# Side-chain swaps in a minibinder against ribonuclease VapC

The target is ribonuclease VapC from Cyanophyceae.

Target sequence: MKYLLDTNVCIKYLNEDLIIRRKLENTDLEDIAVCSVVKLELFYGAMRSDNPDQVWEKVKQFLEVFISLPLDDISALNAGKIRAQLANLGTPIGYNDLLIASIALSHDLILVTHNTKEFARVEGLKIEDWEIEAHIPHKRRIKK

Starting binder: NLANMTLPEPIRRAIRLRARLFAEGDPAERRRLRRKLRRAWRRVLLRINGLPTEEVDAEDAAEDQ

In silico complex, binder last:
Amino acid sequence: MKYLLDTNVCIKYLNEDLIIRRKLENTDLEDIAVCSVVKLELFYGAMRSDNPDQVWEKVKQFLEVFISLPLDDISALNAGKIRAQLANLGTPIGYNDLLIASIALSHDLILVTHNTKEFARVEGLKIEDWEIEAHIPHKRRIKK
Amino acid sequence: NLANMTLPEPIRRAIRLRARLFAEGDPAERRRLRRKLRRAWRRVLLRINGLPTEEVDAEDAAEDQ
Repeated sequence: MKYLLDTNVCIKYLNEDLIIRRKLENTDLEDIAVCSVVKLELFYGAMRSDNPDQVWEKVKQFLEVFISLPLDDISALNAGKIRAQLANLGTPIGYNDLLIASIALSHDLILVTHNTKEFARVEGLKIEDWEIEAHIPHKRRIKK
Repeated sequence: NLANMTLPEPIRRAIRLRARLFAEGDPAERRRLRRKLRRAWRRVLLRINGLPTEEVDAEDAAEDQ
């Protein structure tokens, strides 16, 4: 288990983004996780859509193959620490993004997100952006 | 309730193969299970997108022989 997908990565997959599709299809399923917070956001979006029953079923079928990580006590403690650190710096993060980041840290996972500026504020969080570079390891990603 | 839902067979197969892979210690058997799991994963994604699975079905038949 290597990667935790953020909500927007899952949305882009479900909306047929070709770059995200290719990357996800070429990543081994046993390396991919989702979390309960991402599920919350996706099912909320499904219920707000123009076709809730159809979107709900598509989201459900997509999510059920992945390992799903809960917001457990360790992740909650990590979230509390991160929230306090960012508040003391005057740079708060979105509440759901905080919880997603804490789960990734608790399991030493790479968070897959395009929202790299917000998540980069979380100390020790490993980040990959699948929308800008294919096949390049996160530690080797260079763009000039 | 999500705990009691009946999953479609392609999804159940992918979950079973993943569980077998996590329990397997032999490197050769792990490589075999990874190939099967990649095809099962691809089948799930094709199904979600309403695409034909004939190519991945043929690959399964060839390896299972």

Every binding outcome here comes from scoring the interface of a predicted structure, so nothing is measured.

## p.Arg13Leu/p.Trp41Phe/p.Leu45Ile

On the binder's second helix, Trp41 lies against target Leu24, Leu29, Val65 and Phe66 and hydrogen-bonds to the Thr27 backbone, while Leu45 meets target Tyr13 and Glu25. Arg13, on its first helix, has no steady contact.

The mutant scores about level with the start, which remains the working design. The pose shifts: Phe41 meets target Tyr13, Leu29, Phe62, Val65 and Phe66, and Ile45 meets target Glu16 and Phe62. This repacking may offset the lost tryptophan hydrogen bond.

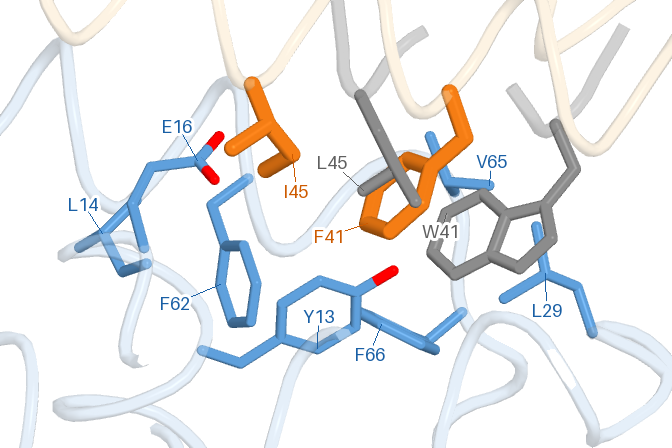
Swaps p.Trp41Phe/p.Leu45Ile, with old side chains gray, new ones orange, and target residues including Tyr13, Phe62 and Phe66 blue. In every panel, a dashed line is a polar contact in that particular model; the discussion ignores those that don't recur across predictions.

## p.Arg18Glu/p.Leu21Phe/p.Phe22Met

All three first-helix residues touch target Glu30. Binder Arg18 and Phe22 also reach target Ile67, and Arg18 hydrogen-bonds to the target's Val65 backbone.

Predicted binding is weaker, with no reliable placement of the binder. A carboxylate near target Glu30 could be repelled, though the other swaps may contribute.

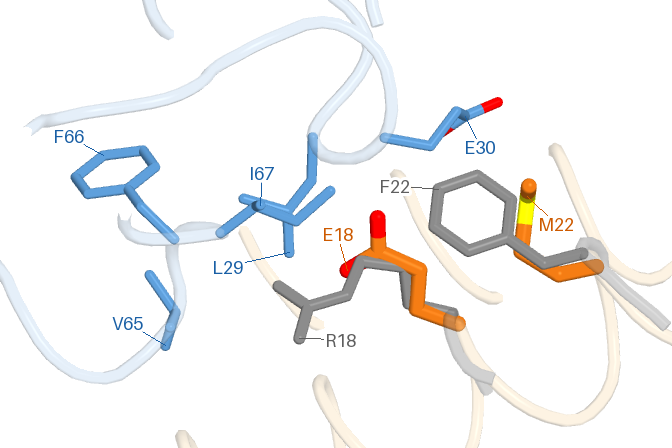
Swaps p.Arg18Glu/p.Phe22Met overlaid on the earlier pose, near target Glu30, Val65 and Ile67.

## p.Arg18Tyr

Here binder Arg18, which touches target Glu30, Val65 and Ile67, changes alone.

The mutant scores below the working design, and its pose is uncertain. A rigid, neutral ring probably cannot replace a flexible cation that donates a hydrogen bond beside an acidic residue.

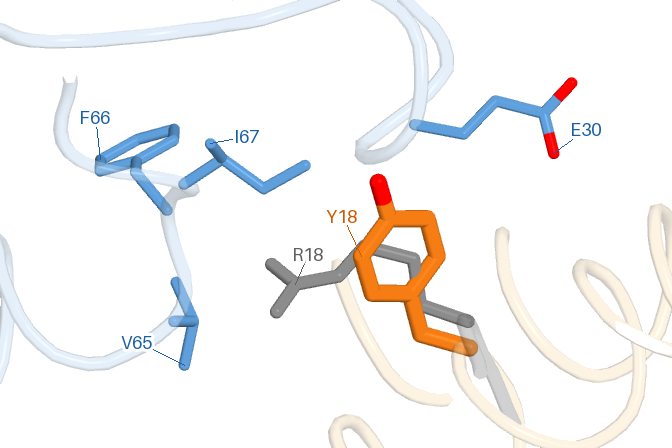
Swap p.Arg18Tyr beside target Glu30, Val65, Phe66 and Ile67.

## p.Arg38Ile

Arg38, on the binder's second helix, forms a salt bridge with target Asp28.

Predicted affinity decreases. No dependable pose emerges, but isoleucine cannot make that bridge, and its branching near the backbone may suit the helix less well.

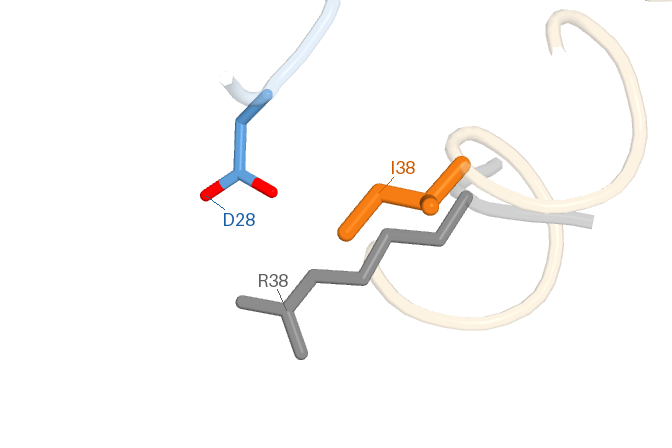
Swap p.Arg38Ile overlaid on the earlier pose, near target Asp28.

## p.Asn49Leu

Asn49, late in the binder's second helix, hydrogen-bonds to target Tyr13 and Arg21.

Predicted binding is much stronger, and this mutant becomes the working design. Leu49 nestles among target Tyr13, Leu14, Glu16 and Arg21. Binder Leu45 gains a backbone hydrogen bond to target Tyr13 and contact with Leu24, and binder Ile48 also reaches that tyrosine. The site appears to reward nonpolar packing over the amide's hydrogen bonds, since even its charged residues offer hydrocarbon stems.

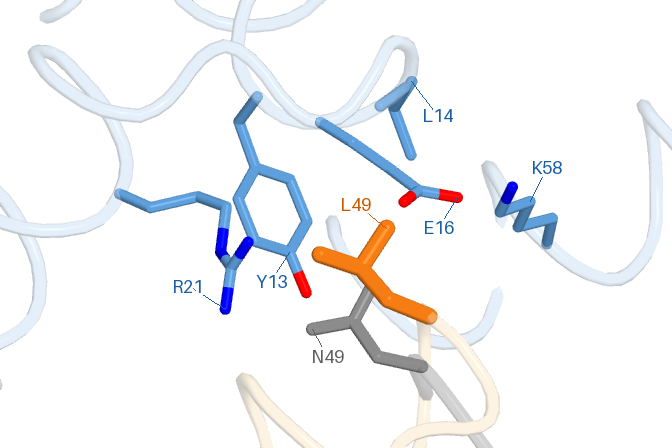
Swap p.Asn49Leu among target Tyr13, Leu14, Glu16 and Arg21.

## p.Thr6Leu/p.Leu37Phe/p.Arg38Ser

Thr6, in the binder's opening loop, grazes target Lys60. On the second helix, Leu37 brushes target Leu29 and Glu30, and Arg38 pairs with target Asp28.

This combination is far inferior by the score and cannot be placed reliably. Removing Arg38 again accompanies a decline, though crowding by Phe37 or the loop swap could add to it.

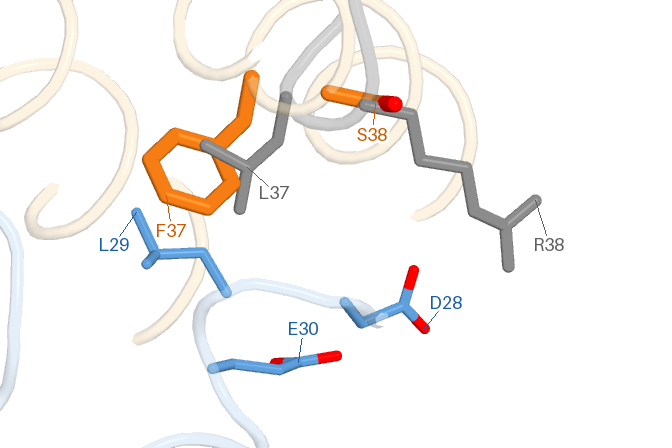
Swaps p.Leu37Phe/p.Arg38Ser beside target Asp28, Leu29 and Glu30.

## p.Arg13Glu

This swap reverses the charge of binder Arg13, a first-helix residue without a steady target partner.

Predicted affinity is essentially unchanged, and the swap is not kept. Glu13 also lacks a partner, which probably explains the tolerance, although binder Ile15 picks up contact with target Glu64.

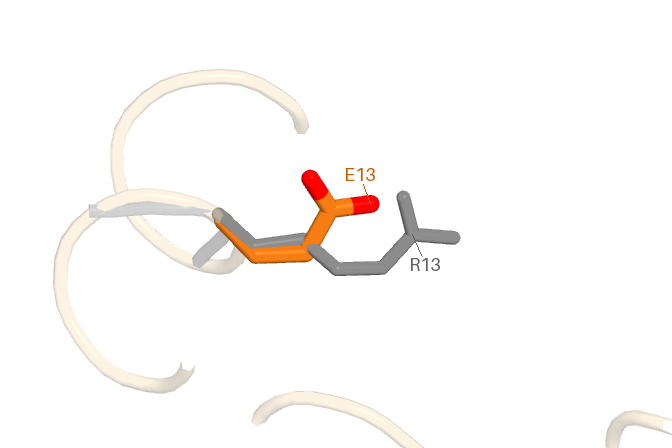
Swap p.Arg13Glu, with no target residue close enough to draw.

## p.Lys36Arg

Lys36 sits on the binder's second helix and makes no lasting contact with the target.

The mutant scores on a par with the working design and is set aside. Arg36 preserves the charge and likewise stays out of the interface.

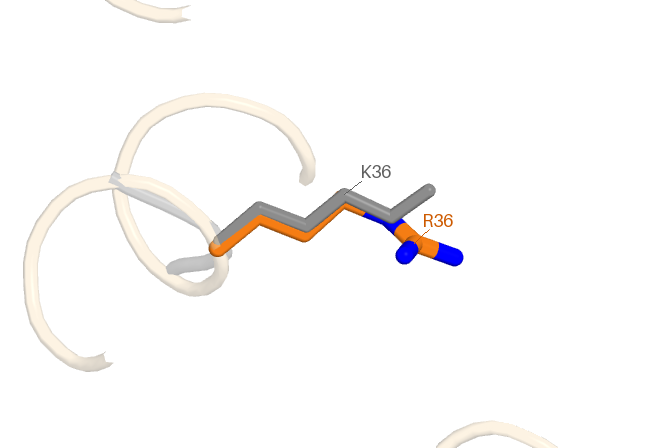
Swap p.Lys36Arg, with no target residue in drawing range.

## p.Phe22Trp/p.Glu24Ser/p.Asp26Ser

In the working design, first-helix Phe22 has no steady target contact, and neither do Glu24 and Asp26 in the following loop.

Predicted binding holds about steady, so none of the swaps is retained. Trp22 reaches target Ile67 while the serines stay free, so an added contact need not bring a gain.

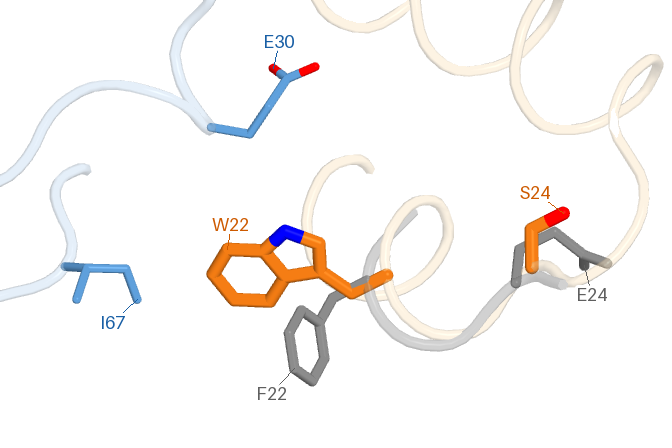
Swaps p.Phe22Trp/p.Glu24Ser with target Glu30 and Ile67.

## p.Ala3Met

Ala3 lies in the binder's opening loop, without a consistent target partner.

The swap is expected to leave affinity much as it is, and is not adopted. The longer methionine finds no partner either.

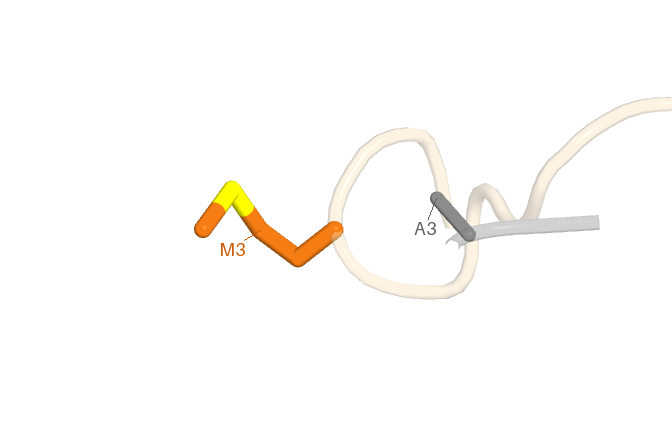
Swap p.Ala3Met, with the old binder overlaid on the new pose and no target residue nearby.

## p.Leu7Gln/p.Leu21Met/p.Leu49Phe

On the binder's first helix, Leu7 touches target Glu64 and Leu21 touches target Glu30. Binder Leu49 occupies the site formed by target Tyr13, Leu14, Glu16 and Arg21.

Predicted affinity decreases sharply, leaving no trustworthy pose. Phenylalanine may be too bulky for that site, but its effect cannot be separated from the first-helix swaps.

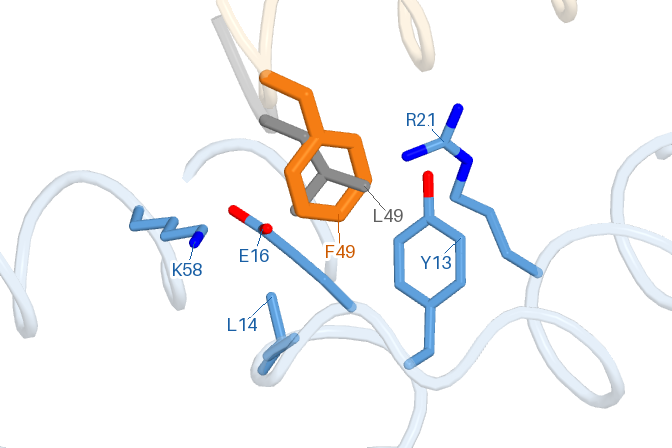
Swap p.Leu49Phe among target Tyr13, Leu14, Glu16 and Arg21.

## p.Asn1Gly

Asn1, at the binder's amino terminus, has no stable contact with the target.

By the score the mutant is equivalent, and the working design stands. Gly1 is also unengaged, suggesting that this terminus contributes little.

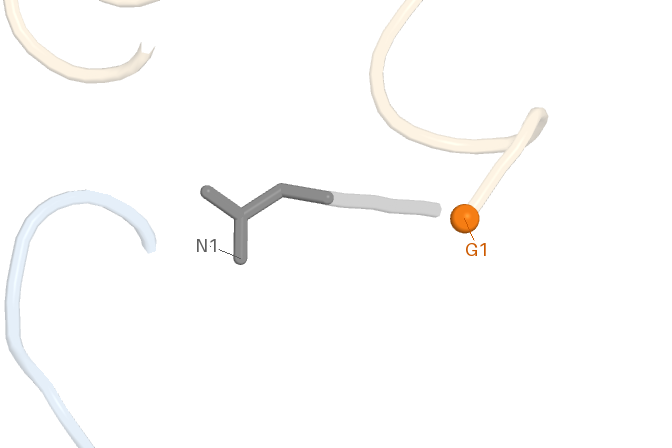
Swap p.Asn1Gly, with the old binder overlaid on the new pose and no target residue nearby.

## p.Ile15Asn/p.Arg42Tyr/p.Leu49Val

First-helix Ile15 rests on target Val65, second-helix Arg42 on target Glu25, and binder Leu49 in the site around target Tyr13.

The mutant scores far below the working design, and its placement is unresolved. Valine may be too short to fill the site, and asparagine is a polar neighbour for target Val65. Either swap, or the loss of Arg42, could be responsible.

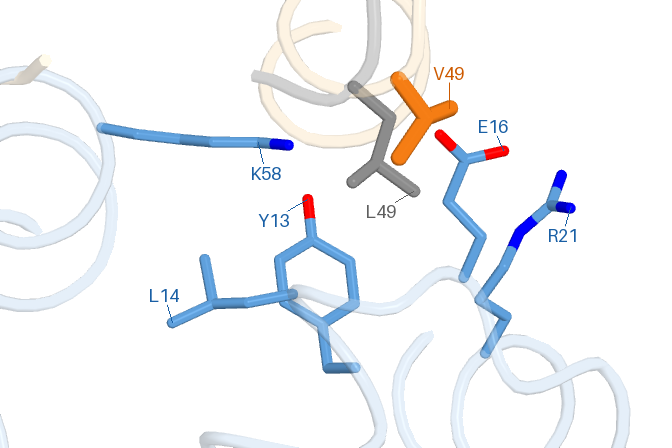
Swap p.Leu49Val overlaid on the earlier pose, among target Tyr13, Leu14, Glu16 and Arg21.

## p.Trp41Tyr/p.Leu45Ile/p.Leu49Gly

These residues line one face of the binder's second helix. Trp41 covers target Leu24, Leu29, Val65 and Phe66 and hydrogen-bonds to the Leu24 and Thr27 backbones. Leu45 and Leu49 both lean on target Tyr13 and nearby residues.

Together the swaps are expected to reduce affinity greatly. No convincing pose results, plausibly because the main nonpolar ridge shrinks and glycine loosens the helix.

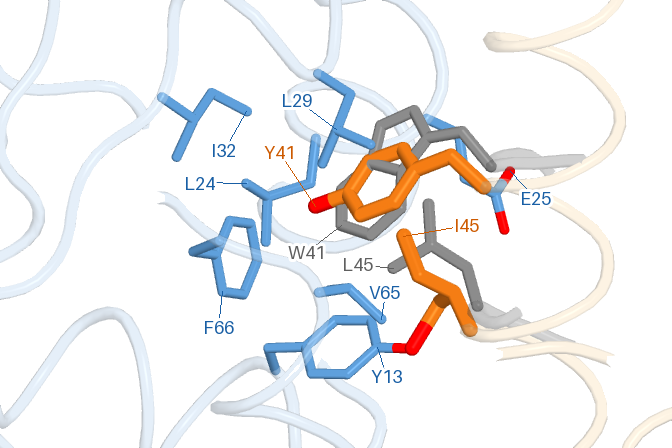
Swaps p.Trp41Tyr/p.Leu45Ile near target Tyr13, Leu24, Leu29, Val65 and Phe66.

## p.Ala3Ser/p.Pro10Leu/p.Leu46Tyr

Binder Ala3, in the opening loop, and Pro10, in the first helix, have no steady contacts. Second-helix Leu46 only skims target Arg21.

Predicted affinity increases, and all three swaps enter the working design. Tyr46 lies against target Glu25 and hydrogen-bonds to it, while Ser3 and Leu10 remain unengaged. Binder Leu7 moves from target Glu64 to Gln61, binder Ile11 gains Glu64, and binder Pro8 leaves Gln61. Binder Arg38 loses its bridge to target Asp28, so that pairing seems dispensable here. The tyrosine is a plausible contributor, but removing proline could also settle the first helix, and neither is tested alone.

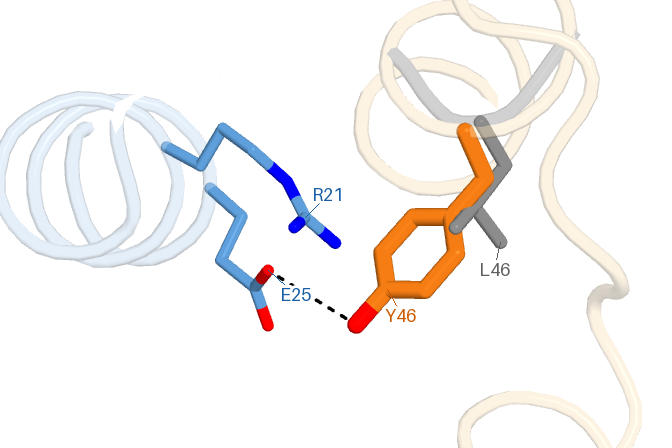
Swap p.Leu46Tyr beside target Arg21 and Glu25.

## p.Arg18Ser/p.Leu49Phe/p.Leu51Glu

Binder Arg18 engages target Glu30, Ile67 and the Val65 backbone, and binder Leu49 fills the site around target Tyr13. Leu51, in the binder's closing loop, lightly touches target Arg21.

Predicted binding is much weaker, and the pose is unreliable. Serine probably lacks arginine's reach and phenylalanine may crowd its site, but the individual effects are unknown.

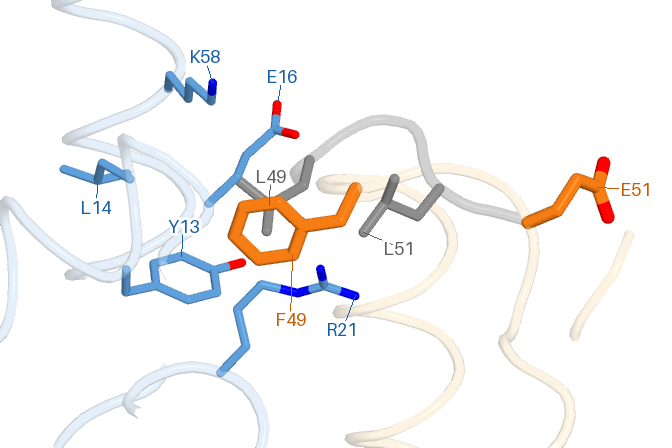
Swaps p.Leu49Phe/p.Leu51Glu overlaid on the earlier pose, near target Tyr13, Leu14, Glu16 and Arg21.

## p.Ala14Gly

Ala14, on the binder's first helix, makes only glancing contact with target Leu29 and Val65.

The mutant is far inferior by the score. Gly14 has no steady contact, binder Arg18 and Leu37 leave target Glu30, and binder Trp41 loses its hydrogen bond to target Leu24. New contacts, including a bond from Arg18 to the target's Glu64 backbone, do not compensate. The methyl group probably stabilizes the helix and supports the packing around it.

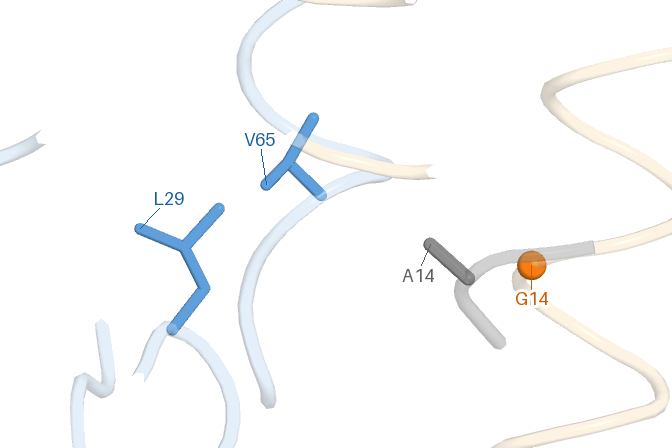
Swap p.Ala14Gly beside target Leu29 and Val65.

## p.Leu45Ile

Binder Leu45 sits against target Tyr13, Leu24 and Glu25, and its backbone hydrogen-bonds to that tyrosine.

Predicted affinity decreases steeply. Ile45 retains only packing against Tyr13, binder Ile48 loses that residue, and binder Trp41 loses its bond to target Thr27. Branching closer to the backbone seems to fit this pose poorly. The first mutant tolerates the same swap, perhaps because it also carries Phe41 and shifts its pose.

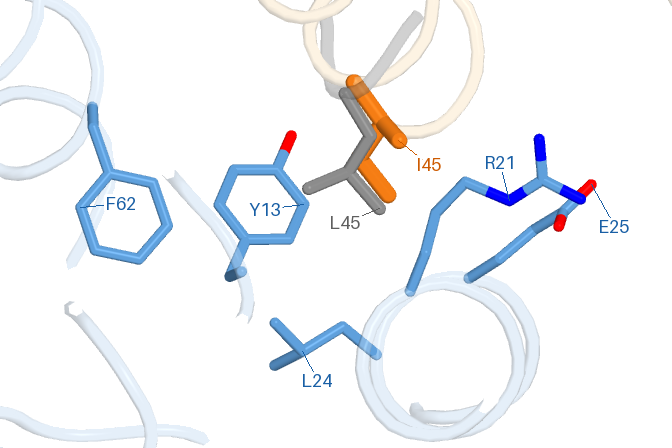
Swap p.Leu45Ile near target Tyr13, Leu24, Glu25 and Phe62.

## The resulting design: p.Ala3Ser/p.Pro10Leu/p.Leu46Tyr/p.Asn49Leu

The best design overall scores far above the start, and its interface is predicted with confidence.

Final binder: NLSNMTLPELIRRAIRLRARLFAEGDPAERRRLRRKLRRAWRRVLYRILGLPTEEVDAEDAAEDQ

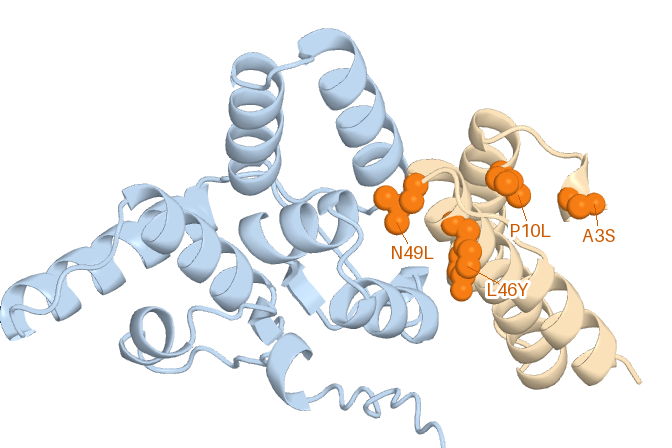
The final complex, with the target pale blue, the binder pale orange and side chains that differ from the start as orange spheres.

## What this target wants from a binder

The predictions favor a nonpolar ridge on the binder's second helix. Trp41 covers target Leu24, Leu29, Val65 and Phe66 while bonding to the target backbone, and Leu45, Ile48 and Leu49 gather around target Tyr13. Leucine in place of asparagine at 49 is the clearest single gain. Beside the ridge, the target's acidic residues take cations and hydrogen-bond donors: binder Arg42 and Tyr46 meet target Glu25, and binder Arg18 and Arg34 meet target Glu30. First-helix Leu7, Ile11 and Ile15 add aliphatic packing along target Gln61, Glu64 and Val65.

Single swaps predict a cost for glycine at binder position 14, tyrosine at 18, and isoleucine at 38 or 45. Phenylalanine, valine and glycine at 49 also look unfavorable, though they appear only in combinations. The swaps tried at binder positions 1, 13 and 36, and methionine at 3, leave predicted binding about the same, making these the likeliest places to tolerate change.